The surface this nanobody covered was made mostly of β-strands, with hydrophobic side chains lying among charged ones. It belongs to a Por secretion system C-terminal sorting domain-containing protein from Neolewinella agarilytica. All structures and changes in binding described here were computed, and none was measured.

Target sequence: MVNINFTAEASGEAVLSLTDMMGRTISQRSLQVTEGLQTQTVDLSNTASGAYLLRVNVDGRQMVKRIVRQ

Starting nanobody: QVQLVESGGGVVQTGDSLMLSCTVSGHTSGIGANGWFRQTPRKQREFVAAIWVVDDTAIYGNSVKGRFTVSRDNAKNMVYLRMNSLKPEDTAVYFCAVDLDKEWVFKQAEYWDYWGQGTQVTVSS

The predicted pose of the binder on its target:
């Protein structure tokens, strides 16, 4: 489990998508958020060591974080 | 303060390749990512590519994935965009940019902290 933080600028739907570096989707989930700091967890327990990309789409914003699984 | 200067733009034909360069100077230790955006008249800046400084992990906009490659030379403080298989739709002013956020890369231009002046790329049919 990896903790992530992001800020939502309004209430709405957030889509979290985890992919490997080859572009394969590992997981995707949607949640309802309120304005402010959001703390979420990403489950990497069934993944190999290496780099992953977490893509967050919220409030019409698209942001990407690299996550390294040890 | 960070200063950015693009170079390498020009006029090319459909199918050609071109490499853009960006010289990054000033207080560079605070940089989280380098990026490229492009803009056509009357449109917002479109995300093209970004590269994290920590490990050179790269991401691309959907319209250029597989054709463009972003890279860095840390020793020279240079950022590059190699553009292959160019199409008329790639015609734009290309901007290099810096994001100080060490974790997140935003695909919206308004979240990037420093910008170059832009270099024109024109792809003839």
């Amino acid at each position: 489990m990896v903790n992530i933080n992001f800020t939502a600028e309004a209430s709405g739907e957030a889509v979290l998508s985890l992919t490997d570096m080859m572009g394969r989707t590992i997981s995707q989930r949607s949640l309802q958020v309120t304005e402010g700091l959001q703390t979420q967890t990403v489950d990497l327990s069934n993944t190999a060591s290496g780099a992953y990309l977490l893509r967050v789409n919220v409030d019409g914003r698209q942001m990407v974080k690299r996550i390294v699984r040890q | 303060q960070v200063q950015l200067v693009e170079s390498g733009g020009g006029v090319v034909q459909t199918g050609d390749s071109l490499m853009l360069s960006c010289t990054v100077s000033g207080h560079t230790s605070g940089i989280g990512a380098n990026g490229w955006f492009r803009q056509t008249p009357r449109k917002q800046r479109e995300f093209v590519a970004a590269i994290w400084v920590v490990d050179d992990t790269a991401i691309y906009g959907n319209s250029v994935k597989g054709r463009f490659t972003v890279s860095r030379d840390n020793a020279k403080n240079m950022v590059y965009l190699r553009m292959n298989s160019l199409k008329p739709e790639d015609t734009a002013v290309y901007f290099c940019a810096v994001d100080l956020d060490k974790e997140w890369v935003f695909k919206q231009a308004e979240y990037w902290d420093y910008w170059g002046q832009g270099t024109q790329v024109t792809v003839s049919s």

Residues are numbered sequentially along each chain, without an antibody numbering scheme. The binder's CDR2 lay over target M21, L53 and V64 to R66. Its CDR3 ran alongside the target strand from R61 to K65 and reached N5 and E9. Each trial mutated the binder and was compared with the best design so far, called the reference.

Trial 1 was Q108Y, at a CDR3 glutamine that rested against target R61 and hydrogen-bonded to the backbone of Q62. The model suggested that it may leave the binder equally potent at binding the target. The tyrosine lay against R61 and Q62 but lost the hydrogen bond, perhaps an even trade. The starting design remained the reference.

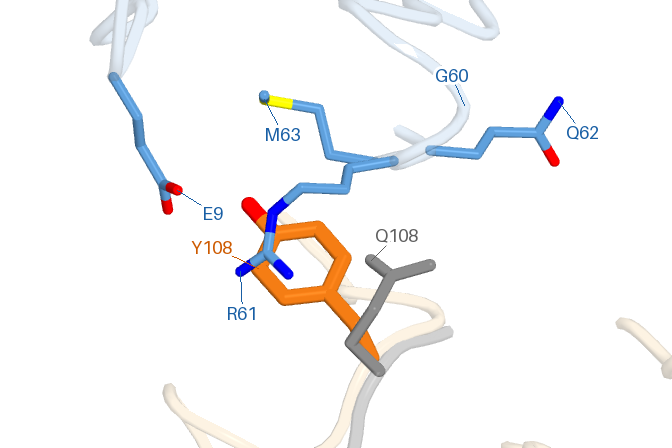
Q108Y beside target E9, R61 and Q62, with the old side chain in gray, the new one in orange and target residues in blue. The close-ups each come from a single predicted structure, whose polar contacts are dashed; some don't hold up in repeat predictions, and the text doesn't count them.

Trial 2, F106Y, added a hydroxyl to the CDR3 ring lying on target M63. It was predicted to leave binding unchanged and was set aside. Either ring covered the methionine, and the hydroxyl found no target partner.

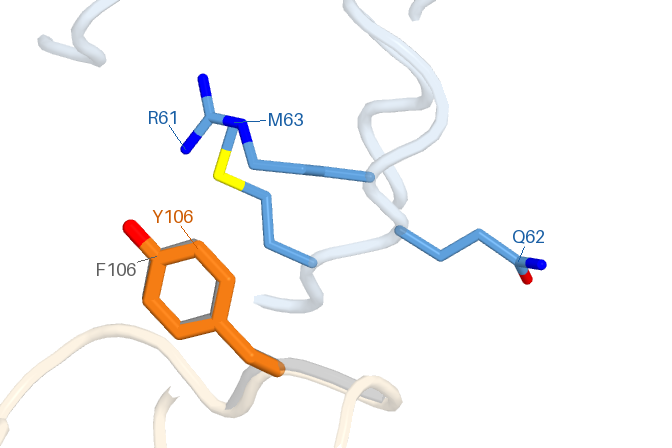
F106Y near target Q62 and M63.

Trial 3, Y111K, replaced a CDR3 tyrosine that hydrogen-bonded to target E9 and touched R61. With it, the modelled complex seemed more tightly bound, and this became the reference. The lysine formed a salt bridge with E9, while binder E110 paired with target R61 and binder W104 reached target F6. Those two contacts had also appeared in trial 1 without a net gain, so the positive charge facing E9 was the likelier cause.

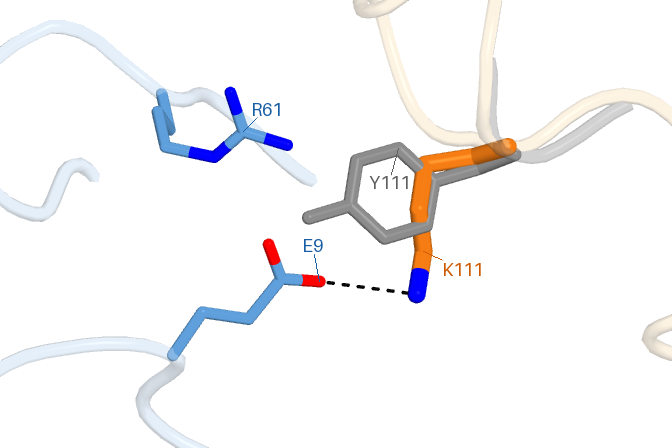
Y111K with target E9 and R61.

Trial 4, V105M, changed a CDR3 valine whose backbone hydrogen-bonded to that of target V64. Under this mutation, predicted binding was worse, and it was dropped. The backbone bond survived, but binder V54 and I59 lost contact with target R66 and L53, respectively. Valine's β-branched side chain favors an extended backbone and may have helped seat the binder.

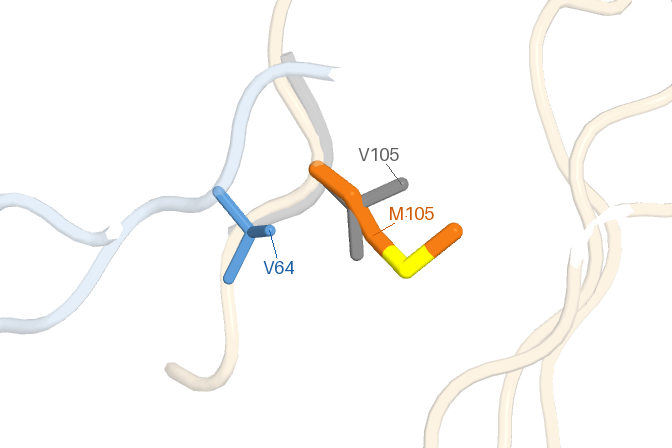
V105M opposite target V64.

Trial 5 returned to Q108Y, now alongside K111, with the glutamine still touching target R61 and bonding to the Q62 backbone. The prediction was that it may render the binder more potent, and it joined the reference. This time the tyrosine lay against E9 as well as R61 and Q62, and hydrogen-bonded to E9. Removing the bulky Y111 had plausibly opened that spot, so a neutral mutation can deserve another look once its neighbors change.

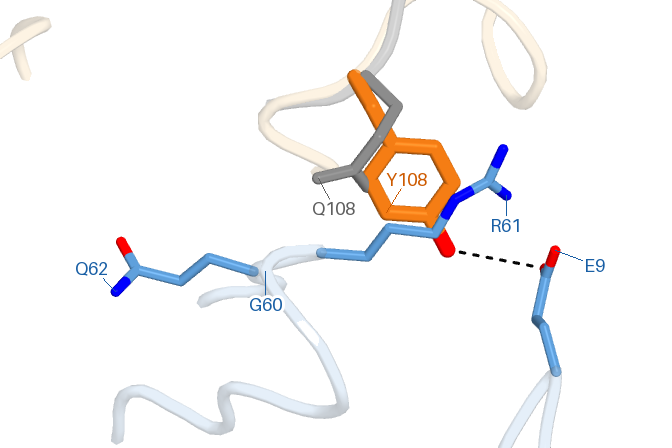
Q108Y among target E9, R61 and Q62.

Trial 6 combined T57Q/E103L/V105L/Y108F. Binder T57 had touched target M21 and R66, E103 had formed a salt bridge with K65, V105 had paired with V64, and Y108 had contacted E9, R61 and Q62. The set was predicted to weaken binding greatly and was discarded. The binder shifted, leaving F108 without a steady contact and the other new residues only grazing the target. No single mutation could be blamed.

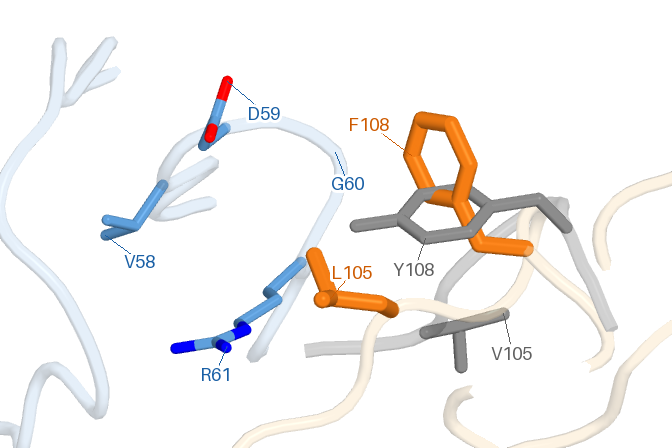
Y108F and V105L near target D59, G60 and R61, with the old binder laid onto the new pose.

Trial 7, V105A/F106L/K107N/Y108T, rewrote the CDR3 stretch running along target R61 to V64. Within it, binder K107 had bonded to Q62 and touched V64, despite lying near the similarly charged R55. The complex seemed far more loosely bound in the model, and the reference stayed. The binder could not be placed reliably, perhaps because so much of the strand-pairing segment had changed at once.

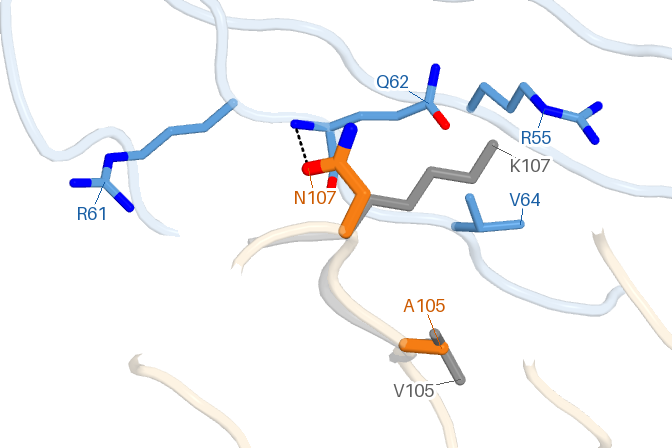
K107N and V105A with target R55, R61, Q62 and V64.

Trial 8, V54P, altered a CDR2 valine that only brushed target R66. Computed binding was essentially unaffected, and the mutation was not kept. Proline made no lasting contact, suggesting that valine had contributed little.

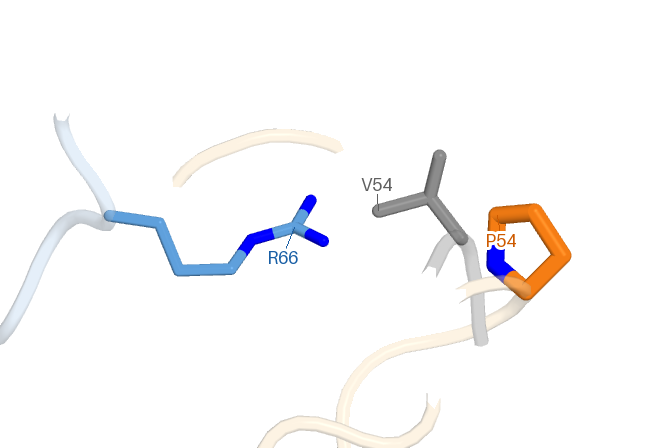
V54P near target R66.

Trial 9, W52Y, exchanged the CDR2 tryptophan spread across target L53, V64, K65 and R66. The calculation indicated that it may make the binder less potent, so tryptophan stayed. Tyrosine hydrogen-bonded to the backbone of V64 and R66 but packed only against R66. The new polar bonds apparently could not replace the indole's broad hydrophobic cover.

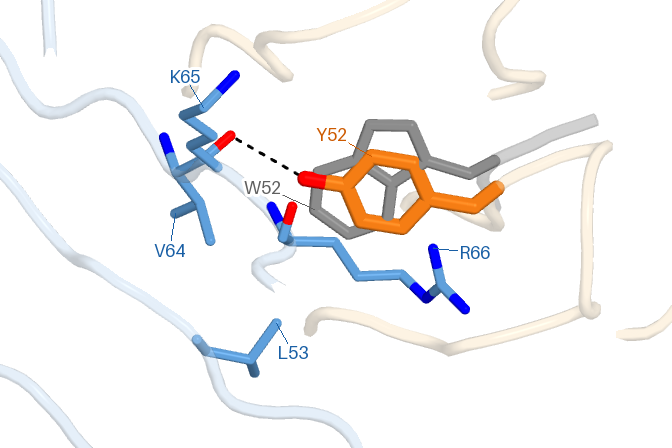
W52Y over target L53, V64, K65 and R66.

Trial 10, V105H, again changed the valine paired with the backbone of target V64. It was expected to weaken binding sharply and was rejected. The backbone bond persisted, so the contacts did not explain the loss. Like methionine, histidine lacks the β-branching that may suit this position.

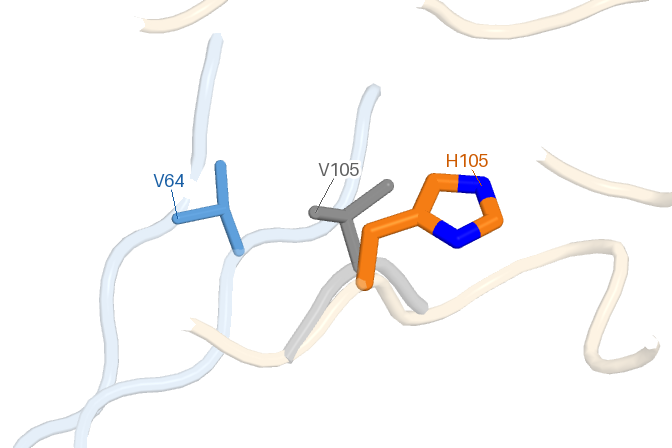
V105H opposite target V64.

Trial 11, Y108G, removed the side chain nestled among target E9, R61 and Q62. With it, the predicted complex seemed much looser, and tyrosine was retained. No dependable binding arrangement emerged. Glycine probably both sacrificed the ring's contacts and made the loop more flexible.

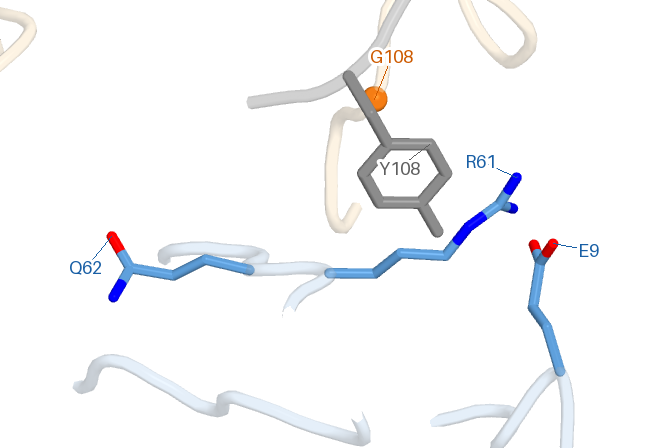
Y108G with target E9, R61 and Q62, the variant laid onto the earlier design's pose.

Trial 12 combined V54E/D99L/F106Y/K111R. Binder V54 had skimmed target R66, D99 in CDR3 had no steady target contact, F106 had covered M63, and K111 had paired with E9. Under these mutations, predicted binding was better, and all four entered the reference. E54 gained a salt bridge with R66, while Y106 and R111 kept their predecessors' contacts and L99 still made none. The new charge pair was an appealing explanation, but no variant isolated it.

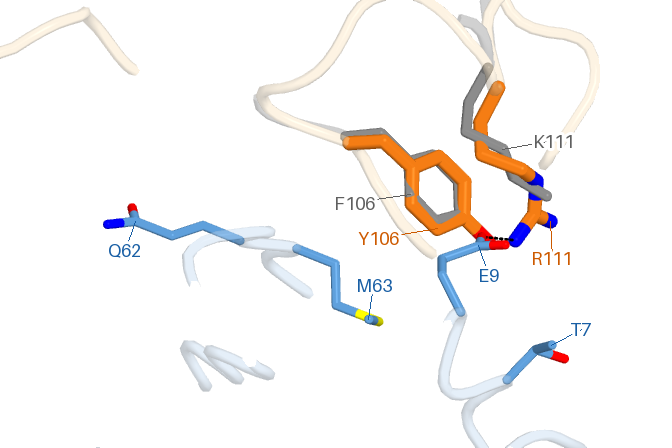
F106Y and K111R with target T7, E9, Q62 and M63.

Trial 13, E110I, replaced the CDR3 glutamate that formed a salt bridge with target R61. By prediction, it may render the binder far less potent, and it was not adopted. The model could not settle on a placement. Isoleucine cannot balance arginine's charge, so that pairing probably helped anchor this end of the loop.

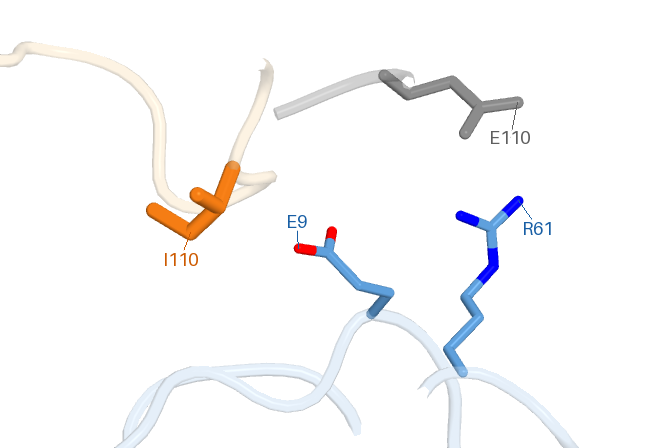
E110I near target E9 and R61, the variant laid onto the earlier design's pose.

Trial 14 was E54D/D55Q/K102R/Y108T. Binder E54 and D55 had both formed salt bridges with target R66, K102 had grazed it, and Y108 had contacted E9, R61 and Q62. The combination greatly weakened computed binding and was dropped. D54 and R102 held no steady contact, Q55 touched R66 with a hydrogen bond in place of the salt bridge, and T108 reached only R61. Losses in either loop could have been responsible.

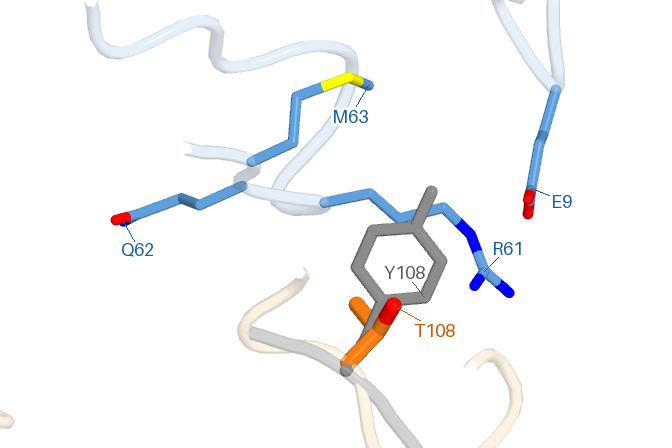
Y108T with target E9, R61 and Q62.

Trial 15 was W52Y/T57L/K107V/E110Q. Binder W52 had covered target L53 and V64 to R66, T57 had touched R66, K107 had paired with Q62 near R55, and E110 had bridged to R61. The modelled complex seemed more loosely bound, so the reference stood. L57 added contact with M21, and V107 kept the backbone pairing without the like charge near R55. However, Y52 covered less and Q110 hardly reached R61, which probably outweighed any benefit.

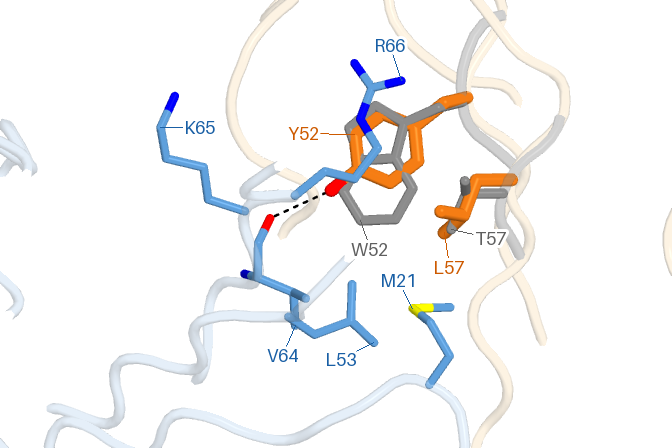
W52Y and T57L with target M21, L53, V64 and R66.

Trial 16, Y106T, changed the ring resting on target M63. Under it, predicted binding was much worse, and tyrosine stayed. Threonine hydrogen-bonded to the Q62 backbone but left M63, while binder W104 lost target I4 and binder Y108 lost target E9. Since phenylalanine and tyrosine had performed alike, the aromatic ring seemed to be what mattered, perhaps also by bracing its neighbors.

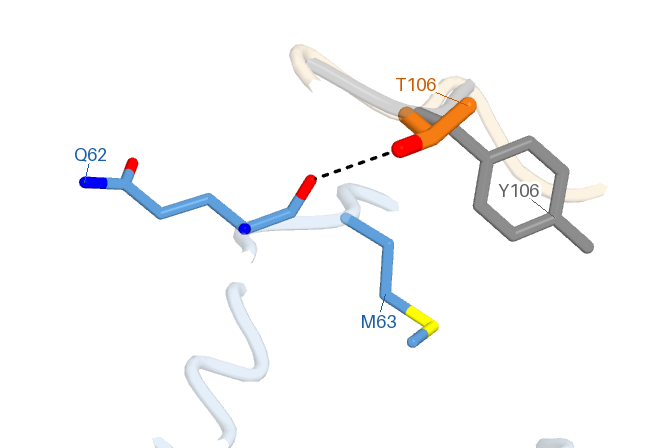
Y106T beside target Q62 and M63.

Trial 17 was W52I/D55G/V105L/Y108E. Binder W52 had spanned target L53 and V64 to R66, D55 had bridged to R66, V105 had paired with V64, and Y108 had contacted E9, R61 and Q62. The model suggested that the set may make the binder much less potent, and it was discarded. I52 had no stable contact, G55 scarcely met R66, and E108 did not engage E9. L105 added packing on V64, apparently too little to compensate.

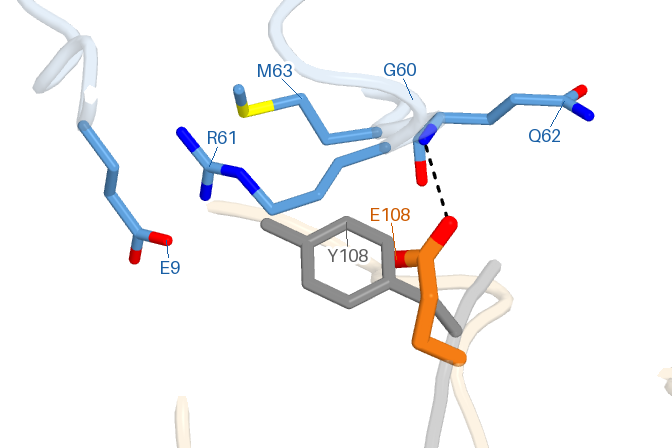
Y108E with target E9, R61 and Q62.

Trial 18, W52Y/E54V/V105L/K107V, changed the tryptophan over target L53 and V64 to R66, the glutamate paired with R66, and the residues bonded to the V64 and Q62 backbones. It was predicted to weaken binding and was not kept. Both backbone pairings held, but Y52 packed only on R66 and V54 gave up the salt bridge. W52Y had been unfavorable alone, so the other mutations could not be judged individually.

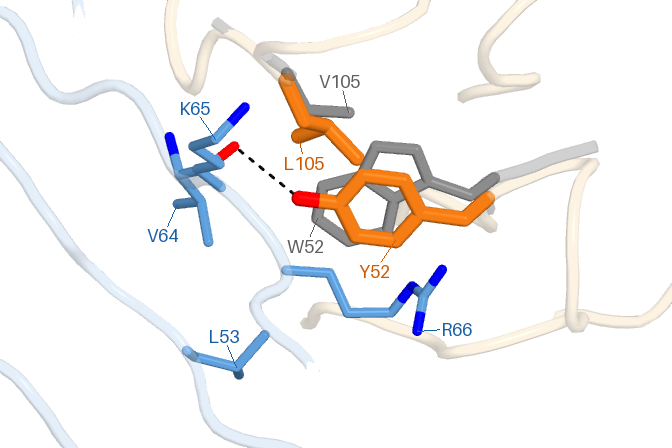
W52Y and V105L with target L53, V64, K65 and R66.

Trial 19 tested Y108E alone, at the tyrosine contacting target E9, R61 and Q62. With it, the computed complex seemed less tightly bound, and the reference was unchanged. Like the original glutamine, glutamate touched R61 and bonded to the Q62 backbone, but it made no contact with E9. Its negative charge probably suited that acidic neighbor poorly.

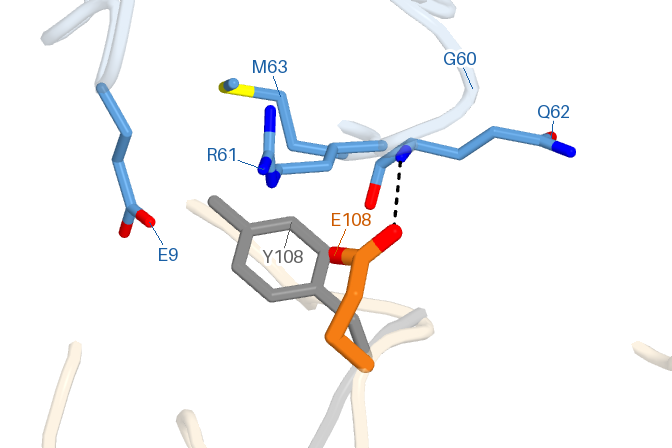
Y108E among target E9, R61 and Q62.

The best design was the one from trial 12, carrying V54E/D99L/F106Y/Q108Y/Y111R relative to the start. It was predicted to bind far better than the starting nanobody, with a confidently modelled interface.

Final nanobody: QVQLVESGGGVVQTGDSLMLSCTVSGHTSGIGANGWFRQTPRKQREFVAAIWVEDDTAIYGNSVKGRFTVSRDNAKNMVYLRMNSLKPEDTAVYFCAVLLDKEWVYKYAERWDYWGQGTQVTVSS

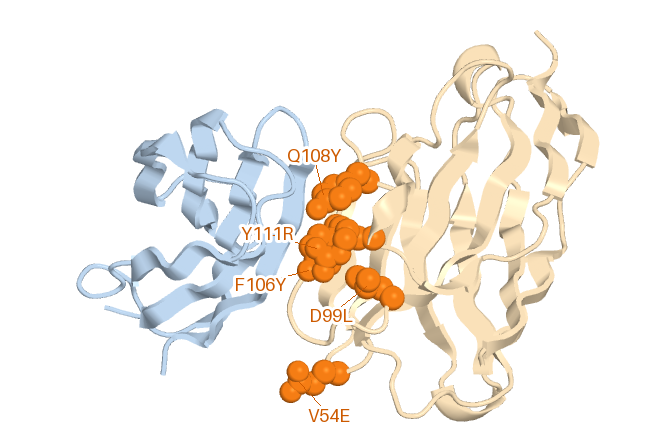
The whole final complex, with the target in pale blue, the binder in pale orange and side chains that differ from the start as orange spheres.

For this target, the predictions favored a CDR3 that paired its backbone with target V64 and Q62 through binder positions 105 and 107, with valine at 105. Around that pairing they favored aromatic side chains: tryptophan at 52 over target L53 and V64 to R66, phenylalanine or tyrosine at 106 on M63, and tyrosine at 108 reaching E9 once 111 was no longer tyrosine. Binder W104 made broad contact with target I4, F6, V56 and M63 to K65, though it was never varied.

They also favored complementary charges, with lysine or arginine at binder position 111 facing target E9 and glutamate at 110 facing R61. The best design placed acids at 54 and 55 against target R66 and at 103 against K65, although their individual worth was not isolated. The changes to avoid, by these predictions, were shrinking the aromatics at 52, 106 or 108, putting methionine or histidine at 105, placing an acid at 108, and making 110 hydrophobic.